Editing a minibinder against a Deinococcus YdhG-like domain

The target, a YdhG-like domain-containing protein from Deinococcus: MPAEDFPRIYDRLKKILQKYEGVLTEHQSPTFTLDKESYGLRDPHNDGSAGFFGATVIQSKYVSFYLMPVYLEPGLLKDISPELKKRMQGKSCFNFKTYDEGLLDELDRLTEVGFAYYEAFHLVQPEPQT

The starting 66-residue minibinder: SEEPKRFFAFFDAAMEGLAEESKPDEEDIPYFFALFDKYVDRGIYSPELFMEDMRKYLEEKRRERQ

A model of the two together, with the target as the first chain:
């Protein structure tokens, strides 16, 4: 464990998500996260778990970062670096085995764009006026 | 828009279906998302059909552990 990057990667990914705790609320699904060390966020204004925004999970072979906005809007990915794209598994997950500050900084910026998209469609929709 | 609501409804139902079926292993999560991606790409937001496919996978895994 001390020789592996996983805790450092997780701490950085968690800090990326923690920027949004004031608007989003911590949420974890024991079934989805498999009782692993994890941190996740959801929109508190949606019923149930429909407001999932993103999560980071320490897995056995890598550290995963899930970002739901890029699933909903793939256009957010159009300008990401080839190196970050190589880390993707599926449409919303990024997996990291080694600490790479440049990739994690890029993911931080992508997450900010994703939050702005998510906020526009999920958190700041005005209530109908009577 | 309606698309995010339909997406989350399908996602939640798929997650609940997996949880009701069994406690997944770590390898089941990538399989779940690969299958989920196929359904979303086809525009088929049916938790029932999704879980039929997911159960076949889980059953095959159980046999291989024998």

The binder's first helix rested Phe7, Phe8 and Phe11 on a hydrophobic patch formed by the target's Met68, Tyr71 and Leu72. The loop that followed lay by the target's Thr31 and Asp35, and the second helix ran from the target's Ser60 past Phe32 and Tyr66 to Lys91. All structures and outcomes here were computed, with predicted interfaces rather than experiments deciding each comparison. Edits always name binder positions.

Design 1. F8Y and P30W changed a ring that touched the target's Ala50, Met68 and Leu72, and a proline against its Gln89. The variant's affinity probably sank below that of the starting design. No reliable pose emerged, but a hydroxyl may have suited the greasy patch poorly, or tryptophan may have been too bulky.

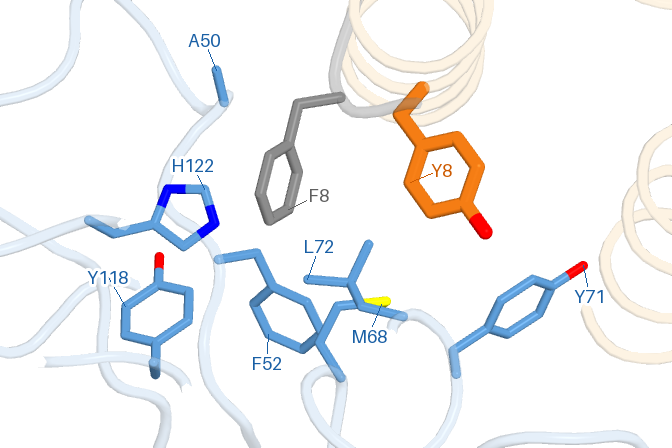
F8Y near the target's Ala50, Met68 and Leu72, with the old side chain gray, the new one orange and target residues blue. The close-ups each come from a single predicted structure, whose polar contacts are dashed; the text follows the consensus of the predictions, so the two can differ.

Design 2. F8E, E26K and F33I replaced that same ring, a glutamate hydrogen-bonded to the target's Ser60, and a ring on its Phe32 and Tyr66. Together they reduced predicted binding. The pose was uncertain, though burying a charge among hydrophobic residues at position 8 was a plausible cost.

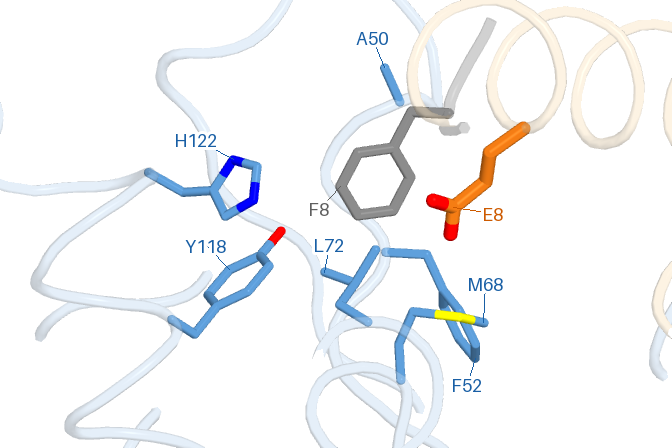
F8E near the target's Phe52, Met68 and Leu72.

Design 3. M15Y and D37W altered a methionine on the target's Phe32 and an aspartate that hydrogen-bonded to its Tyr71 and touched its Lys91. Against the best design so far, the pair likely lost on binding. The binder could not be placed confidently; losing a negative charge beside the lysine may have mattered.

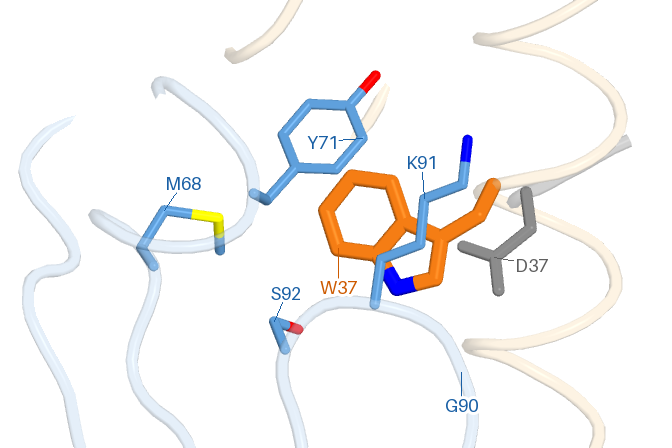
D37W near the target's Tyr71 and Lys91.

Design 4. D37L came with V40I, at a valine that only grazed the target's Tyr71. The prediction suggested poorer binding and gave no dependable pose. Like tryptophan, leucine could supply neither the aspartate's charge nor its hydrogen-bond acceptors, a possible common cause.

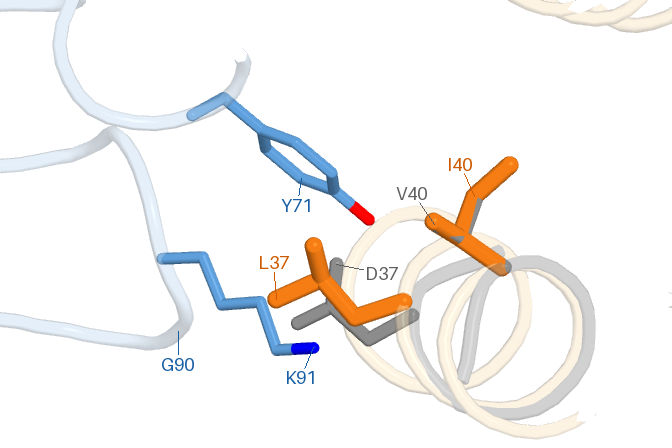
D37L and V40I near the target's Tyr71 and Lys91.

Design 5. P24G and P30L removed prolines that lay against the target's Thr31 and Gln89, respectively. If they were made, binding would probably be compromised. The placement was unresolved, but exchanging rigid proline for flexible glycine may have loosened the binder's loop.

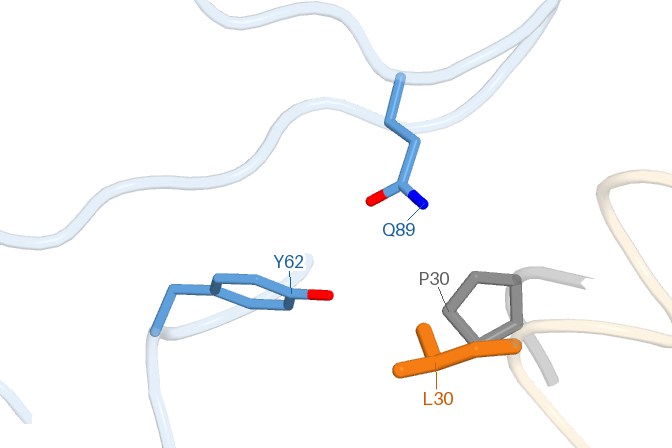
P30L near the target's Tyr62 and Gln89.

Design 6. F8Y returned with A19L and P24W, where alanine had brushed the target's Thr31 and proline had rested on it. Affinity probably fell below that of the best design so far. With no trustworthy pose, crowding around that threonine and the added hydroxyl both remained possible explanations.

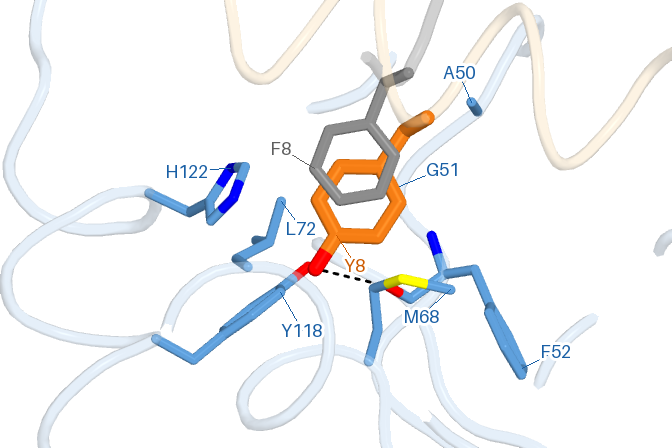
F8Y near the target's Phe52, Met68 and His122.

Design 7. F8Y, F33I and F36I changed three phenylalanines, the last of which had lain on the target's Tyr71. In this binder, they lowered predicted binding. The pose was doubtful, and the branched isoleucines may have fitted poorly where flat rings had met the target's aromatics.

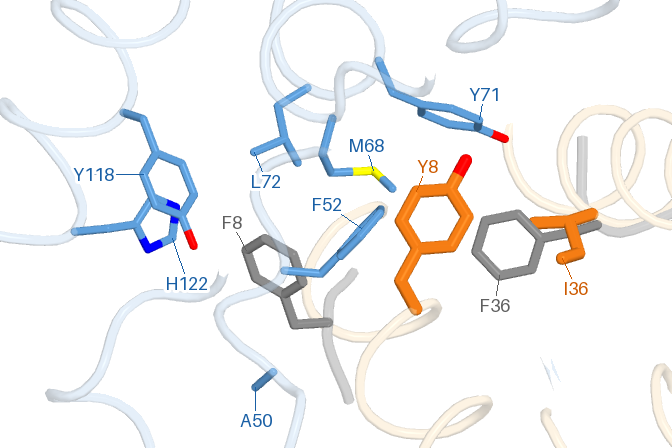
F8Y and F36I near the target's Met68, Tyr71 and Leu72.

Design 8. E26Q and P30A neutralized the glutamate beside the target's Lys36, Gln59 and Ser60, and trimmed the proline on its Gln89. The pair likely lost on binding to the best design so far. No firm pose was found; the edits may have weakened existing contacts without supplying replacements.

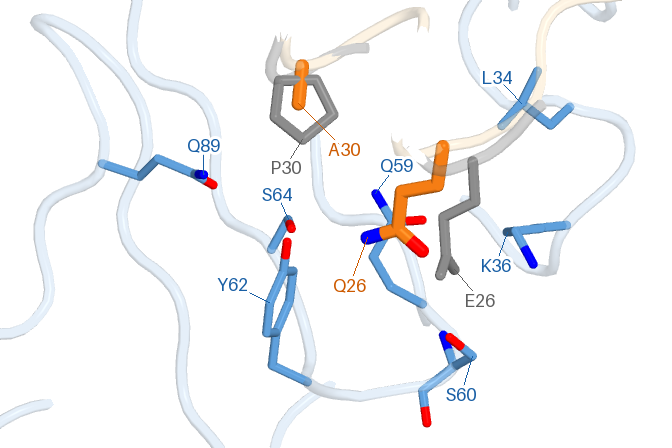
E26Q and P30A near the target's Gln59, Ser60 and Gln89.

Design 9. F36I and V40I changed two neighbors of the target's Tyr71, one in close contact and one marginal. Modelling suggested weaker binding, without a settled pose. Isoleucine branches close to the backbone, so two of them may have strained the helix or fitted the tyrosine badly.

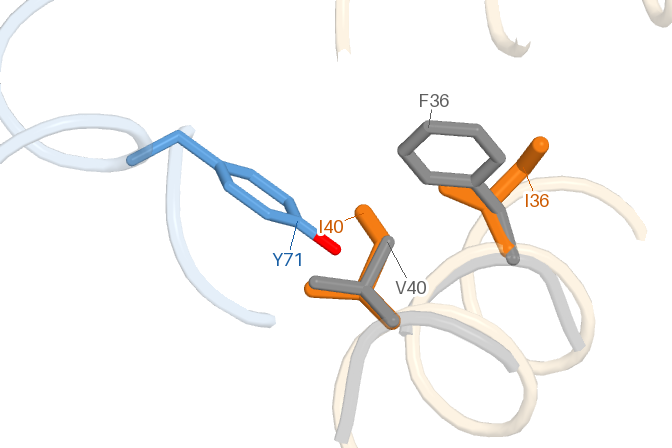
F36I and V40I beside the target's Tyr71.

Design 10. P24S and E26T replaced the proline on the target's Thr31 and the glutamate bonded to its Ser60. With both, binding would probably suffer. The geometry was unclear, but serine may have relaxed the loop, and threonine may have been too short to reach a partner.

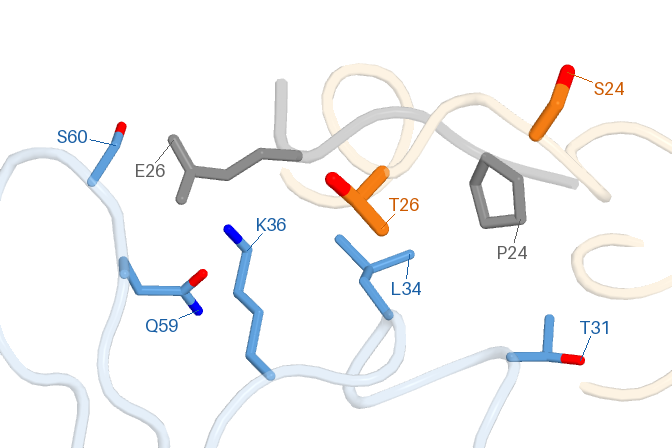
E26T and P24S near the target's Thr31, Gln59 and Ser60.

Design 11. A19V and D41A enlarged the alanine near the target's Thr31 and removed an aspartate paired with its Lys91. Affinity probably dropped below that of the best design so far, still the starting sequence. Although no pose was secure, the missing salt bridge was a likely contributor.

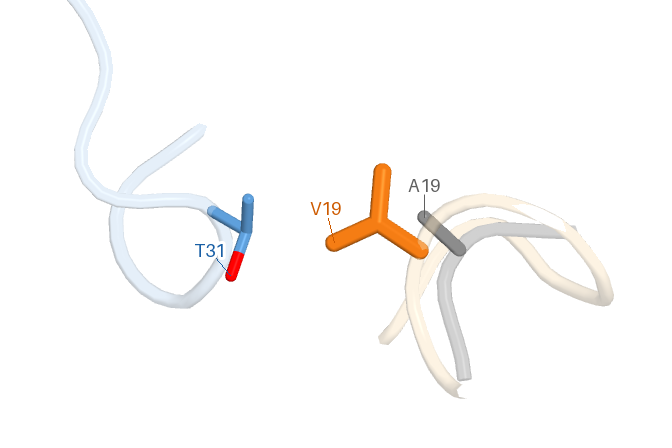
A19V beside the target's Thr31.

Design 12. A19Q, E26K and F36M changed the alanine near the target's Thr31, the glutamate on its Ser60 and the ring on its Tyr71. They greatly boosted predicted binding, and all were carried forward. The pose shifted. Lys26 formed salt bridges with the target's Asp35 and Glu37 and hydrogen bonds with its Ile58 backbone and Gln59, while the binder's backbone at 24 and 26 bonded to that of the target's Thr33. Gln19 met the target's Pro30 and Thr31, Met36 hardly reached its Tyr71, and the binder's Lys23 lost its salt bridge to Asp35. Lysine's match to the acidic pair probably helped, but it was not tested alone and had not rescued design 2.

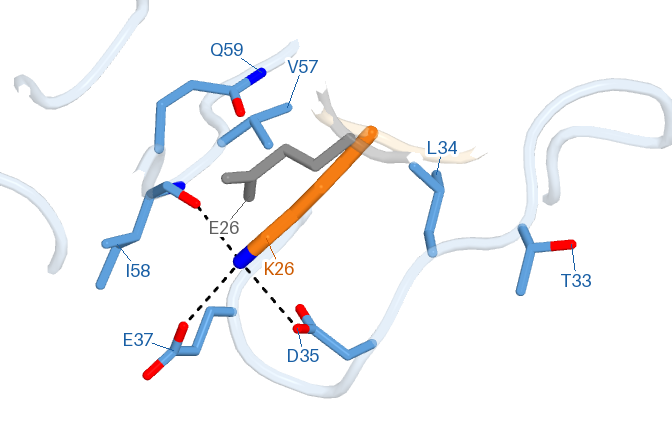
E26K among the target's Thr33, Asp35, Glu37 and Ile58.

Design 13. P24Y and K26N replaced the proline now against the target's Thr31 and Phe32, and the lysine bridging its Asp35 and Glu37. Against design 12, the pair likely lost heavily on binding. There was no credible pose. Short, neutral asparagine could not form those salt bridges, and tyrosine may have disturbed the backbone pairing.

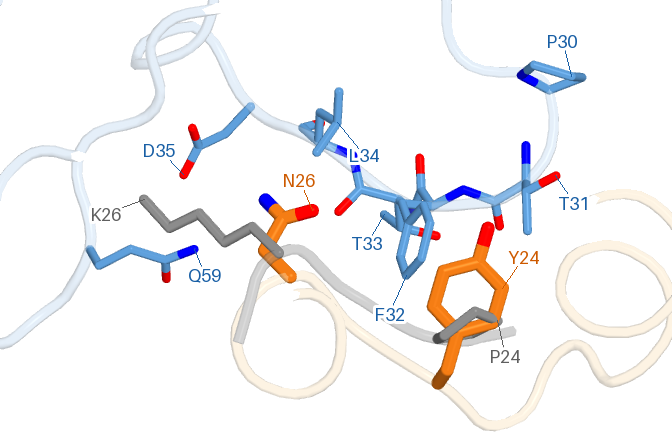
K26N and P24Y near the target's Phe32, Thr33 and Asp35.

Design 14. L18E and F33P changed a leucine on the target's Thr31 and a ring on its Tyr66. The calculation suggested far poorer binding and left the pose undetermined. Proline in mid-helix probably disrupted the binder's fold, while glutamate gave up a hydrophobic contact.

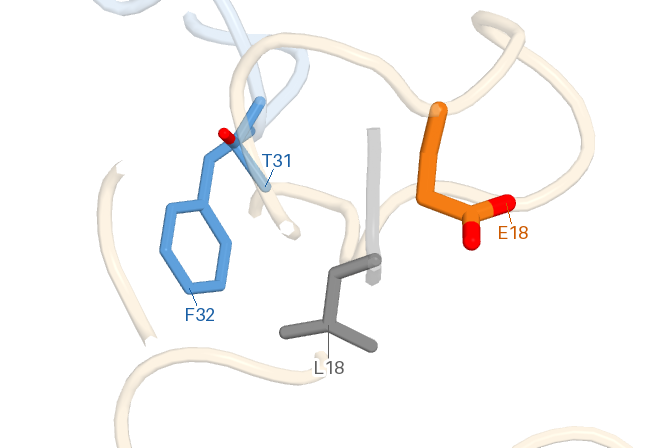
L18E near the target's Thr31 and Phe32.

Design 15. F7M and D12Q altered a ring on the target's Met68, Tyr71 and Leu72, and an aspartate hydrogen-bonded to its Ser49. If they were made, binding would probably improve over design 12, so both were kept. Met7 still touched the target's Tyr71 and Leu72, and Gln12 lay on its Ala50 without the old hydrogen bonds. The binder's Lys5 and Phe8 gained contacts with the target's Phe121 and Met68, respectively. The first helix may have settled more snugly, though neither edit could be credited separately.

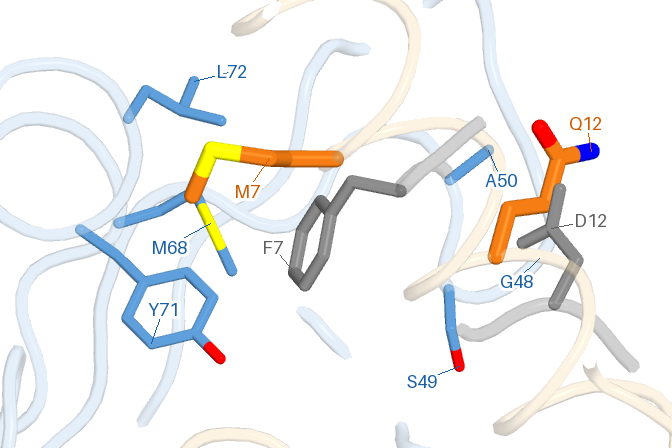
D12Q and F7M near the target's Ser49, Ala50, Tyr71 and Leu72.

Design 16. M7F, Q19P and K26E changed the methionine on the target's Tyr71 and Leu72, the glutamine on its Pro30, and the lysine at its acidic pair. Affinity probably sank far below that of design 15. No convincing pose remained. In the shifted arrangement, glutamate would have faced like charges, and proline may have distorted the end of the first helix.

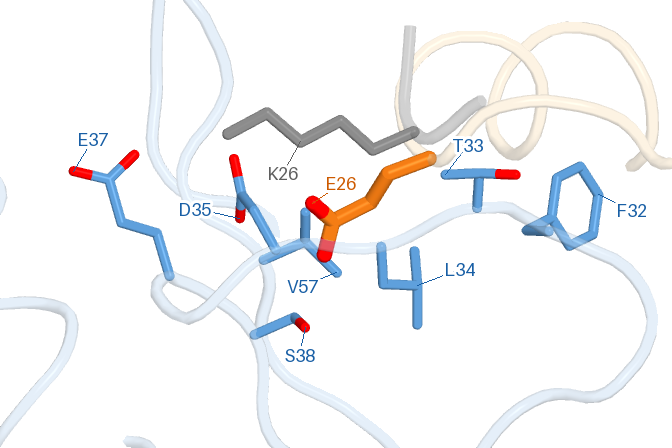
K26E near the target's Asp35 and Glu37.

Design 17. M7R and F33Y replaced that methionine and the ring on the target's Tyr66. They boosted predicted binding over design 15 and were retained. Arg7 kept contact with the target's Tyr71 and Leu72 and added a hydrogen bond to the Tyr71 backbone, while Tyr33 stayed on the target's Tyr66. The binder's Phe8 left the target's Met68, and its Asp37 lost the bond to Tyr71. Arginine's greasy stem and polar tip may have suited the patch's edge, but the tyrosine could also have contributed.

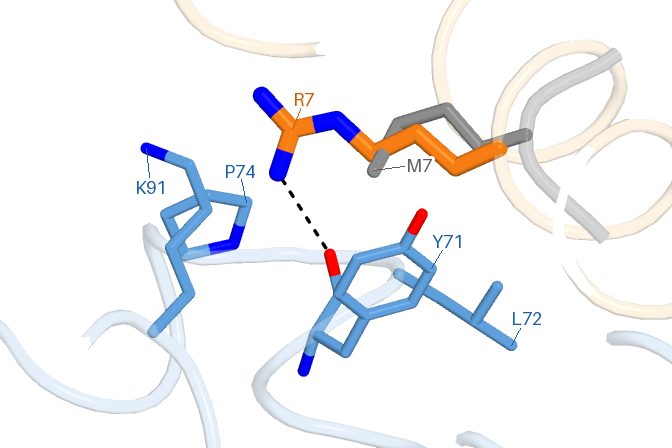
M7R near the target's Tyr71, Leu72 and Pro74.

Design 17 was the best overall, with a confidently modelled interface and predicted binding far above the start. It carried F7R, D12Q, A19Q, E26K, F33Y and F36M.

Its sequence: SEEPKRRFAFFQAAMEGLQEESKPDKEDIPYFYALMDKYVDRGIYSPELFMEDMRKYLEEKRRERQ

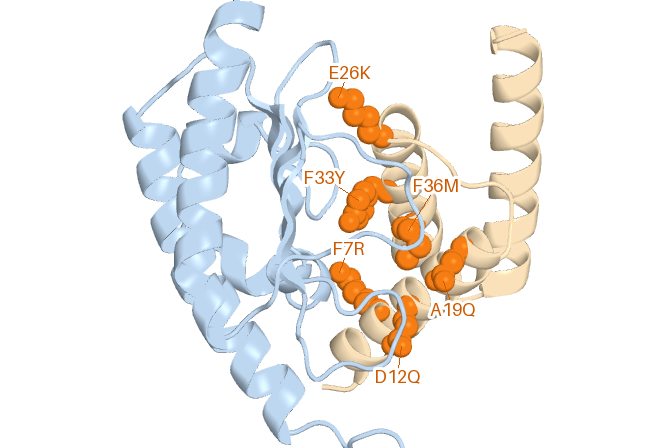
The final complex, with the target pale blue, the binder pale orange and side chains differing from the start as orange spheres.

For this target, the predictions favored lysine at binder position 26, facing the target's Asp35 and Glu37, with Pro24 beside the backbone pairing to its Thr33. They favored hydrophobic cover elsewhere: binder Phe8 on the target's Phe121 and His122, Phe11 on its Phe52 and Met68, and Met15, Leu18 and Ile29 around its Thr31 and Phe32. Binder position 33 suited an aromatic ring against the target's Tyr66, and position 7 a long, flexible side chain able to bond to its Tyr71 backbone. Aspartates at binder positions 37 and 41 complemented the target's Lys91.

The predictions argued against replacing Phe8, Pro24 or those aspartates, putting isoleucine at 36, placing proline within the helices, or giving up Lys26 once it was engaged. Every design combined edits, so these preferences remain inferences about individual positions.